# Residue replacements in a nanobody against a HEAT repeat protein

Target, a HEAT repeat domain-containing protein from Candidatus Micrarchaeota (possibly a single domain of it): MASPSNPILERLMLNAIKDPGELAEFAASHENPEVCKEALDKLMKMDLLEERKAALICSVVKKTSHEPVARHALGYCAVSTLPDNVKARMLRKALDEIKFESVRKEMEAWLKEHGY

Starting nanobody: QVQLQESGGGLVQAGGSLRLSCAASERISDDYSIGWFRQAPGREREFLAQILLRYDVAYYAESVKDRTTISRDNAKNTVYLEMNNLNADDTGIYFCAAGKGRPSSSSSDYAYWGQGTQVTVSS

A model of the two together, with the target as the first chain:
Amino acid sequence: MASPSNPILERLMLNAIKDPGELAEFAASHENPEVCKEALDKLMKMDLLEERKAALICSVVKKTSHEPVARHALGYCAVSTLPDNVKARMLRKALDEIKFESVRKEMEAWLKEHGY
Amino acid sequence: QVQLQESGGGLVQAGGSLRLSCAASERISDDYSIGWFRQAPGREREFLAQILLRYDVAYYAESVKDRTTISRDNAKNTVYLEMNNLNADDTGIYFCAAGKGRPSSSSSDYAYWGQGTQVTVSS
């Protein structure tokens, strides 16, 4: 049975995923945080509405058990072209569900810096 | 003060790929971003990609996002730019630069610059 930590197999599994929702679920649930981050990278390069990408990213933040994945996902919120007030609303919603204090503090700092 | 050095330029065949390195003299604070720009003869410097170090996330110019990847190796203080399916319009001097850790395609937001590396694409 293939090991979840096999990098070649994990990349093949990732490459086969074409559906954005399925890709987000893979990113949220896979055990290898580096592969999860690659899944997020793939998702963010897809030709999707920014609102759709943001919703999927938010689902990953809520579900992930890996601090590096949560940080990565929230970084994509920071680079989003959505208006700052929309980003702030999304960050506030994620704050309530963030499992990692360090990530929560960075989100709070962003909100304060931008007047929210 | 951080110093940046690009490498990996040179002559590349059309349809080929490039892989450039941006080596920093010391570990760059996670408060910074590293960007890649290029400048063709007679043109303005063009933003290609940046990586926000705190979040390990990439931001790409729309015109190149489908064939470009920026990545980082923390152990070596090195940021990489890979670009596939090159054509003559990709010829130019490629620069890496360090700036504040926020999204920006403006070269004026980057304070530290490498000397650049020449990439020439031939058919």

The site is largely helical and centers on target His72, Gly75, Tyr76 and Val79, which the nanobody meets mainly with CDR2. The nanobody's framework lies against target Lys45, and its CDR3 reaches Val79. Numbering is sequential along each chain and follows no antibody scheme. All structures and binding effects are computed by a model, not measured.

Every replacement is in the nanobody. Each round is compared with the current lead, initially the starting design.

## Round 1: P103R

Pro103 in CDR3 rests on target Val79. With arginine here, the design is predicted to bind better and becomes the current lead. Arg103 lies against target Thr81, a loop residue that its longer side chain may reach more easily. Elsewhere, nanobody Tyr59 gains contact with target Val79 and nanobody Lys65 hydrogen-bonds to the target's Lys45 backbone, while nanobody Asp56 loses a backbone hydrogen bond to target His72.

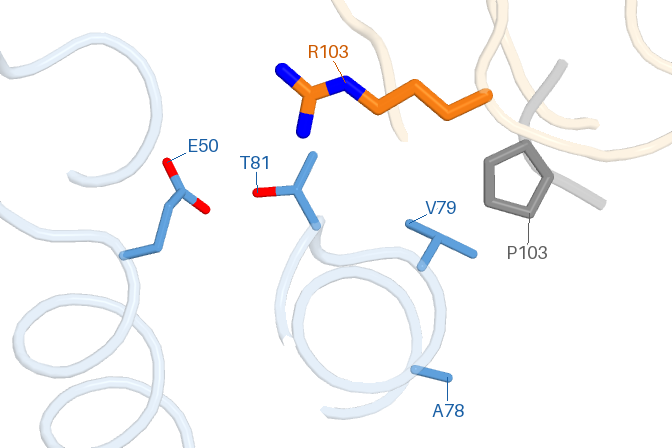
P103R near target Val79 and Thr81, with the old side chain gray, the new one orange and target residues blue. Each close-up shows one of several predicted models, with close polar atoms joined by dashes; the description keeps to bonds found in a majority of the models.

## Round 2: R103F

Arg103, which touches target Thr81, becomes phenylalanine. Predicted binding is weaker, and arginine stays. The model cannot place the variant reliably, but a rigid, nonpolar ring may suit this polar loop residue less well than a flexible, charged chain.

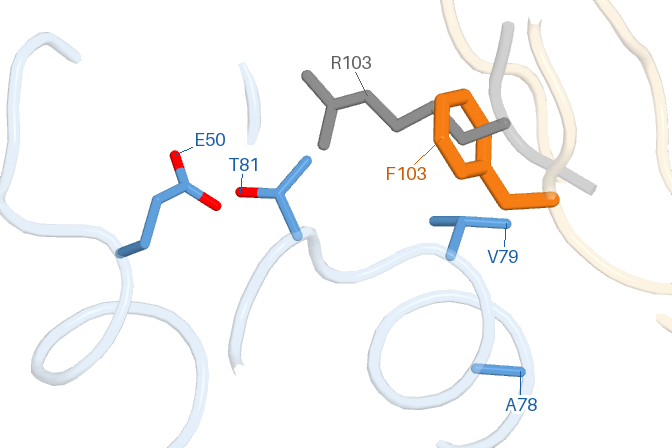
R103F beside target Val79 and Thr81.

## Round 3: Y55A/V57Y

In CDR2, Tyr55 covers target Gly75 and Val79, and Val57 sits on target Gly75 and Tyr76. Shrinking the first while enlarging the second is predicted to weaken binding greatly, and the pair is dropped. No dependable pose emerges. Lost packing at 55, crowding at 57 or both could be responsible.

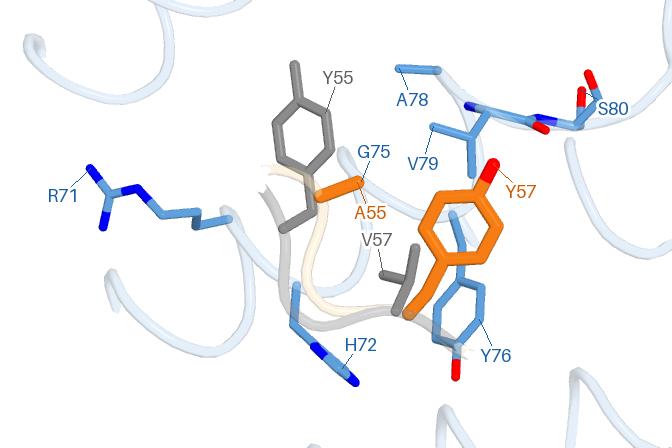
Y55A/V57Y laid onto the earlier design's pose, near target Gly75, Tyr76 and Val79.

## Round 4: D56A/Y59A

Asp56 only grazes target His72, whereas Tyr59, also in CDR2, lies on target Val79 and hydrogen-bonds to its backbone. The two alanines are predicted to be harmless, with no real gain, and the current lead stands. Ala56 still grazes His72, and Ala59 keeps little contact with Val79. Nanobody Val57 and Arg103 pick up contacts with Val79, which may compensate.

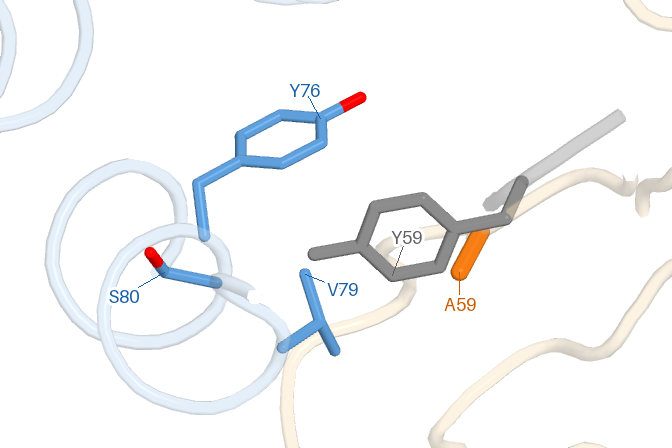
Y59A beside target Tyr76, Val79 and Ser80.

## Round 5: V57G

This replacement removes the Val57 side chain from target Gly75 and Tyr76. The variant is far less likely to bind, by the model, and is not kept. Its pose is uncertain. Glycine probably leaves a gap against the helix and may also loosen CDR2.

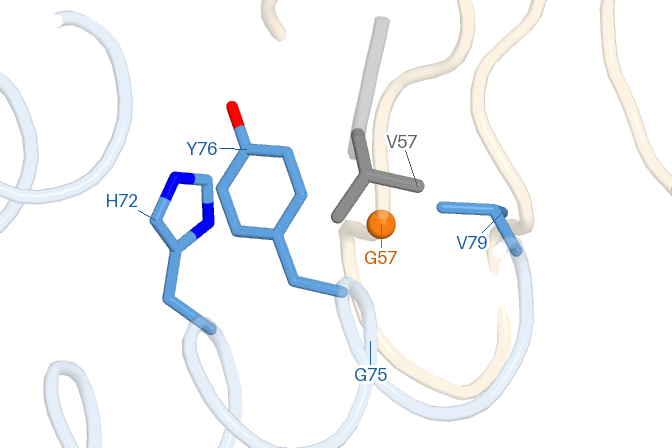
V57G near target Gly75 and Tyr76.

## Round 6: L52I/D56G

Leu52 in CDR2 contacts target Val79, and Asp56 sits at the fringe of target His72. Together, the replacements are predicted to be helpful, and both enter the current lead. Ile52 still contacts Val79 and Gly56 still only brushes His72, so the contacts do not explain the gain or assign it to either change.

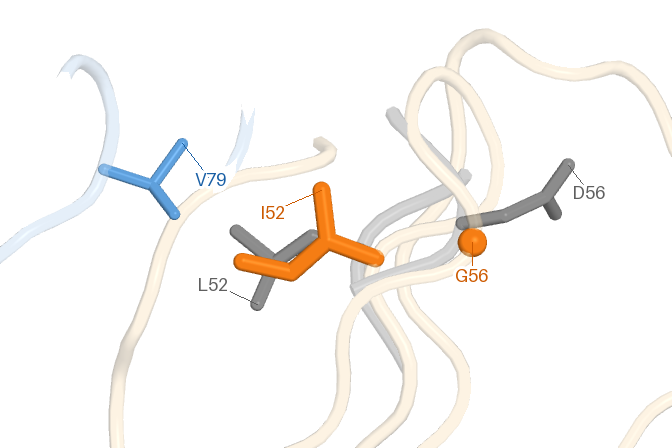
L52I/D56G with target Val79.

## Round 7: Y55R/R103D

Tyr55 lies over target Gly75 and Val79 and makes a backbone hydrogen bond to target His72, while Arg103 meets target Thr81. Predicted binding is much weaker with this pair, which is discarded. The model settles on no clear pose. A charge on the nonpolar patch under 55 could be costly, but so could the charge reversal at 103.

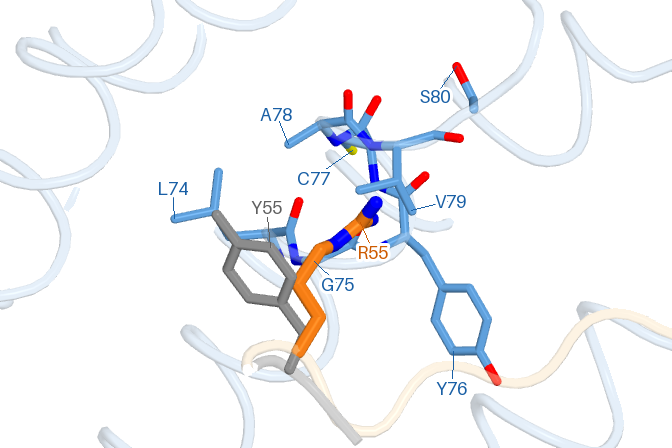
Y55R laid onto the earlier design's pose, near target Gly75 and Val79.

## Round 8: Y55S/R103K

Tyr55, over target Gly75 and Val79, becomes serine, and Arg103, beside target Thr81, becomes lysine. The design is predicted to bind far worse, leaving the current lead unchanged. Again there is no reliable pose. Since lysine preserves the charge at 103, loss of the ring at 55 is the likelier cause, though it is not tested alone.

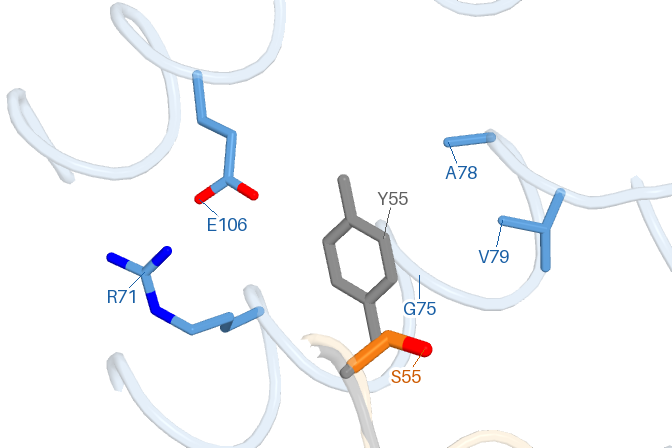
Y55S laid onto the earlier design's pose, near target Gly75 and Val79.

## Round 9: I52P/R54G

Ile52 rests on target Val79, and Arg54 in CDR2 makes marginal contact with target Glu106. The replacements are predicted to be very harmful, and neither is retained. The variant cannot be positioned with confidence. Proline restricts the backbone and glycine frees it, so either might disturb the shape of CDR2.

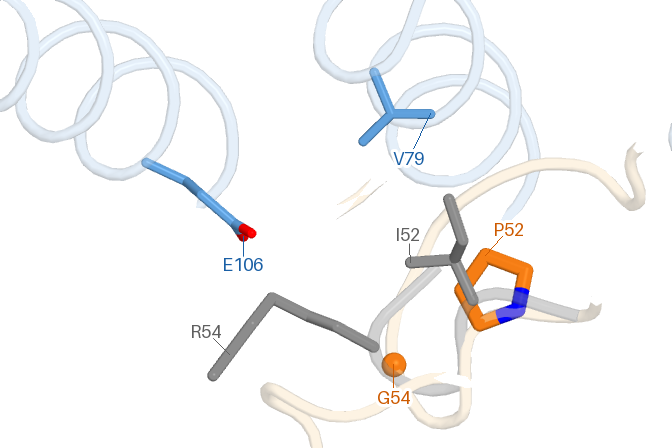
I52P/R54G laid onto the earlier design's pose, with target Val79 and Glu106.

## Round 10: Y55I/G56D

Tyr55 contacts target His72, Gly75 and Val79, while Gly56 hardly meets His72. The variant is predicted to bind worse and is set aside. Ile55 touches target Gly75, Met107 and Trp110, and Asp56 gains a salt bridge to target Lys37 and hydrogen bonds to His72. However, nanobody Ile52 and Tyr59 both leave Val79, and Tyr59 also leaves target Tyr76. Those losses may outweigh the new contacts.

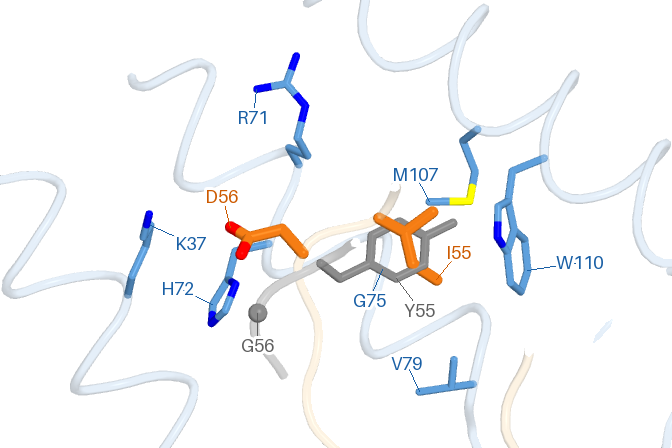
Y55I/G56D with target Lys37, His72, Gly75, Met107 and Trp110.

## Round 11: Y55W

Tyr55, on target Gly75 and Val79 with a backbone hydrogen bond to target His72, becomes tryptophan. Predicted binding is much stronger, and this becomes the current lead. Trp55 keeps the hydrogen bond and spans target Arg71, Gly75, Glu106, Met107 and Trp110. Because Gly75 has no side chain, it probably leaves room for the broad indole to lie between helices. Nanobody Arg54 also gains a salt bridge to Glu106 and a backbone hydrogen bond to Arg71, despite nearing that residue's positive charge.

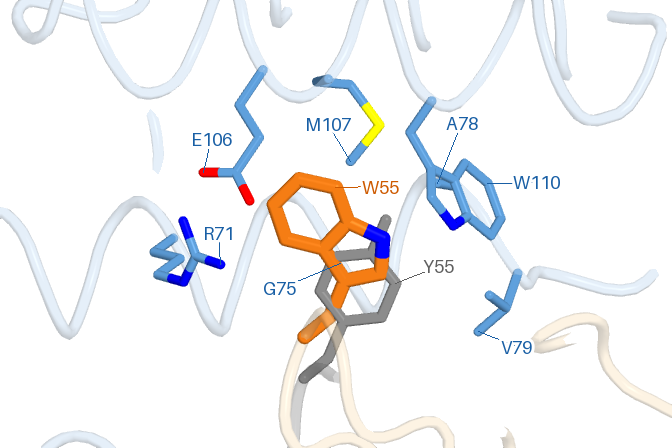
Y55W among target Arg71, Gly75, Glu106, Met107 and Trp110.

## Round 12: G56A

Gly56 has only a faint contact with target His72. Alanine leaves predicted binding about the same and is not adopted. Ala56 makes a backbone hydrogen bond to His72, while nanobody Arg102 loses one to the backbone of target His114. The position appears to tolerate a small side chain.

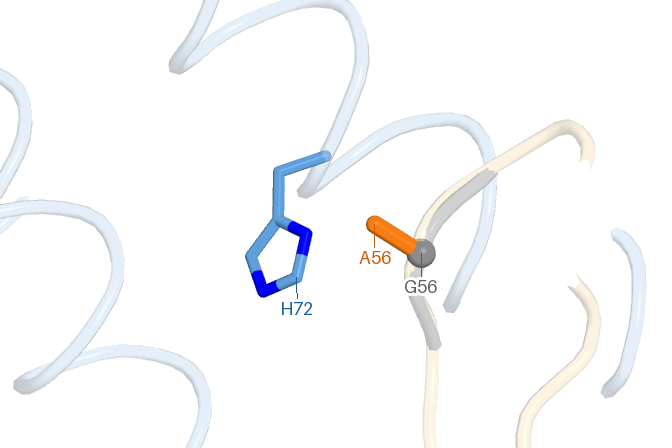
G56A beside target His72.

## Round 13: D31S/W55Y

Asp31 in CDR1 has no lasting target contact, whereas Trp55 touches target Arg71, Gly75, Glu106, Met107 and Trp110. This pair is predicted to weaken binding sharply and is rejected. Ser31 makes no lasting contact either. Tyr55 retains the hydrogen bond to target His72 but covers only target Gly75 and Ala78, and nanobody Arg54 loses contact with Arg71 and Trp110. The changes point to position 55, without isolating it.

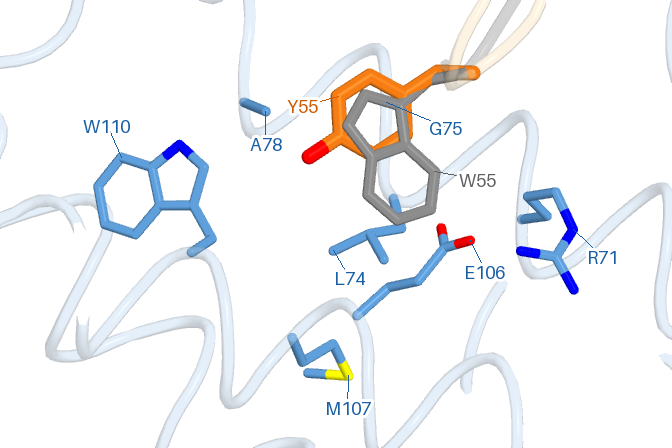
W55Y near target Gly75, Ala78, Met107 and Trp110.

## Round 14: G56S/A58L

In CDR2, Gly56 skims target His72 and Ala58 skims target Tyr76. The variant is more likely to bind, by the model, and takes over as the current lead. Ser56 forms a backbone hydrogen bond to His72. Leu58 forms one to Tyr76 and rests against target Asp41, although nanobody Tyr59 loses contact with target Val79. Alanine at 56 makes a similar bond without benefit, which hints at a role for Leu58, but the two effects are not separated.

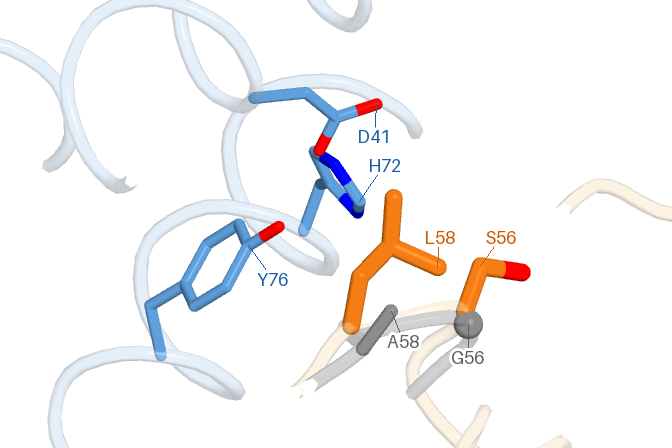
G56S/A58L with target Asp41, His72 and Tyr76.

## Round 15: W55Y

Trp55, reaching from target Arg71 and Gly75 to Glu106, Met107 and Trp110, now reverts to tyrosine on its own. The design is predicted to bind much worse, so tryptophan stays. Tyr55 keeps its hydrogen bond to target His72 but lies only on Gly75 and Met107. Nanobody Arg54 loses its bonds to Arg71 and Glu106, and nanobody Ser56 loses its bond to His72. The larger ring appears to hold its neighbors in place as well.

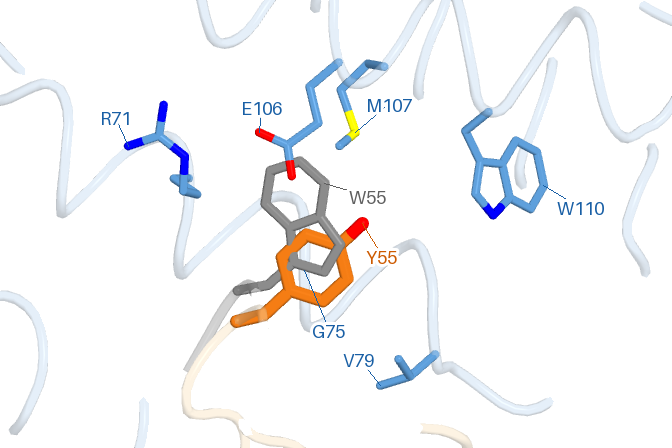
W55Y near target Arg71, Gly75, Glu106, Met107 and Trp110.

## Round 16: V57H

Val57, seated on target Gly75 and Tyr76, becomes histidine. The replacement is predicted to be very harmful and is not carried forward. His57 contacts target Tyr76 and Val79 instead, and nanobody Trp55, Ser56 and Leu58 all lose their backbone hydrogen bonds to the target. The bulkier, more polar ring probably displaces CDR2 from the helix.

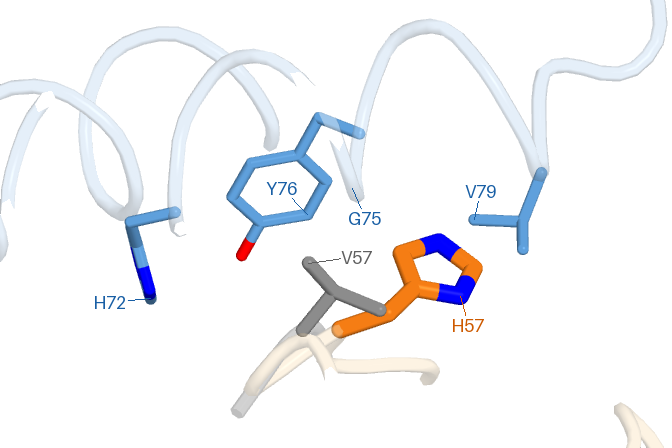
V57H with target His72, Gly75, Tyr76 and Val79.

## Round 17: W55T

Threonine replaces Trp55, which bridges target Arg71 and Gly75 to Glu106, Met107 and Trp110. Predicted binding is far weaker, and the current lead remains. No trustworthy pose is found. Threonine is presumably too short to fill the space the indole occupies.

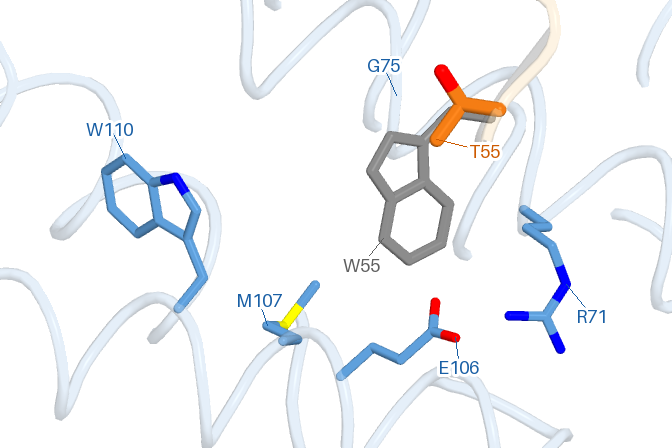
W55T near target Gly75, Met107 and Trp110.

## Round 18: W55L

Leucine takes the place of Trp55 against target Arg71, Gly75, Glu106, Met107 and Trp110. The variant is much less likely to bind, by the model, and tryptophan is retained. Leu55 reaches Gly75, Met107 and Trp110 but lacks the Arg71 and Glu106 contacts and the hydrogen bond to target His72. Nanobody Arg54 also loses its hydrogen bond to Arg71. Hydrophobicity alone seems insufficient without the breadth of the ring.

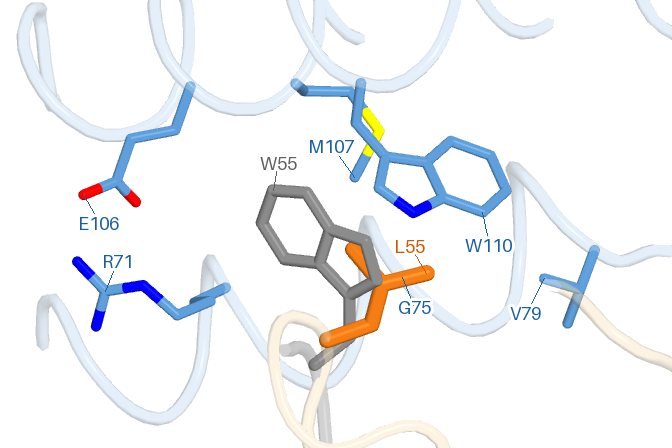
W55L among target Arg71, Gly75, Glu106, Met107 and Trp110.

## The design with L52I/Y55W/D56S/A58L/P103R

The best design overall comes from round 14. It is predicted to bind far better than the start, with a confidently modelled interface.

Final nanobody: QVQLQESGGGLVQAGGSLRLSCAASERISDDYSIGWFRQAPGREREFLAQIILRWSVLYYAESVKDRTTISRDNAKNTVYLEMNNLNADDTGIYFCAAGKGRRSSSSSDYAYWGQGTQVTVSS

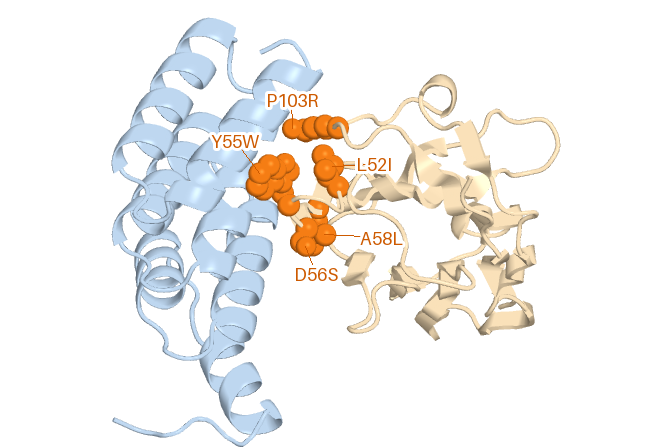
The whole final complex, with the target pale blue, the nanobody pale orange and side chains that differ from the start as orange spheres.

## What the predictions favor against this target

Nanobody positions 54 to 58 carry the modelled interface. The clearest preference is for tryptophan at 55, lying over target Gly75 and reaching Arg71, Glu106, Met107 and Trp110. Tyrosine, leucine and threonine are each predicted to bind far worse. Position 57 favors a compact, nonpolar valine on target Gly75 and Tyr76, and neither glycine nor histidine substitutes for it.

Around this core, nanobody Arg54 pairs with target Glu106, and backbone hydrogen bonds tie the loop to target Arg71, His72 and Tyr76. Small residues suit position 56. Leucine at 58 and isoleucine at 52 each belong to a favorable pair but are untested alone. In CDR3, arginine at 103, beside target Val79 and Thr81, is favored over proline and phenylalanine. Framework Tyr60, Lys65 and Thr68 add contacts with target Lys45 and are never varied.

The predictions argue against shrinking position 55, against either emptying or crowding position 57, and against introducing Pro52 and Gly54 together.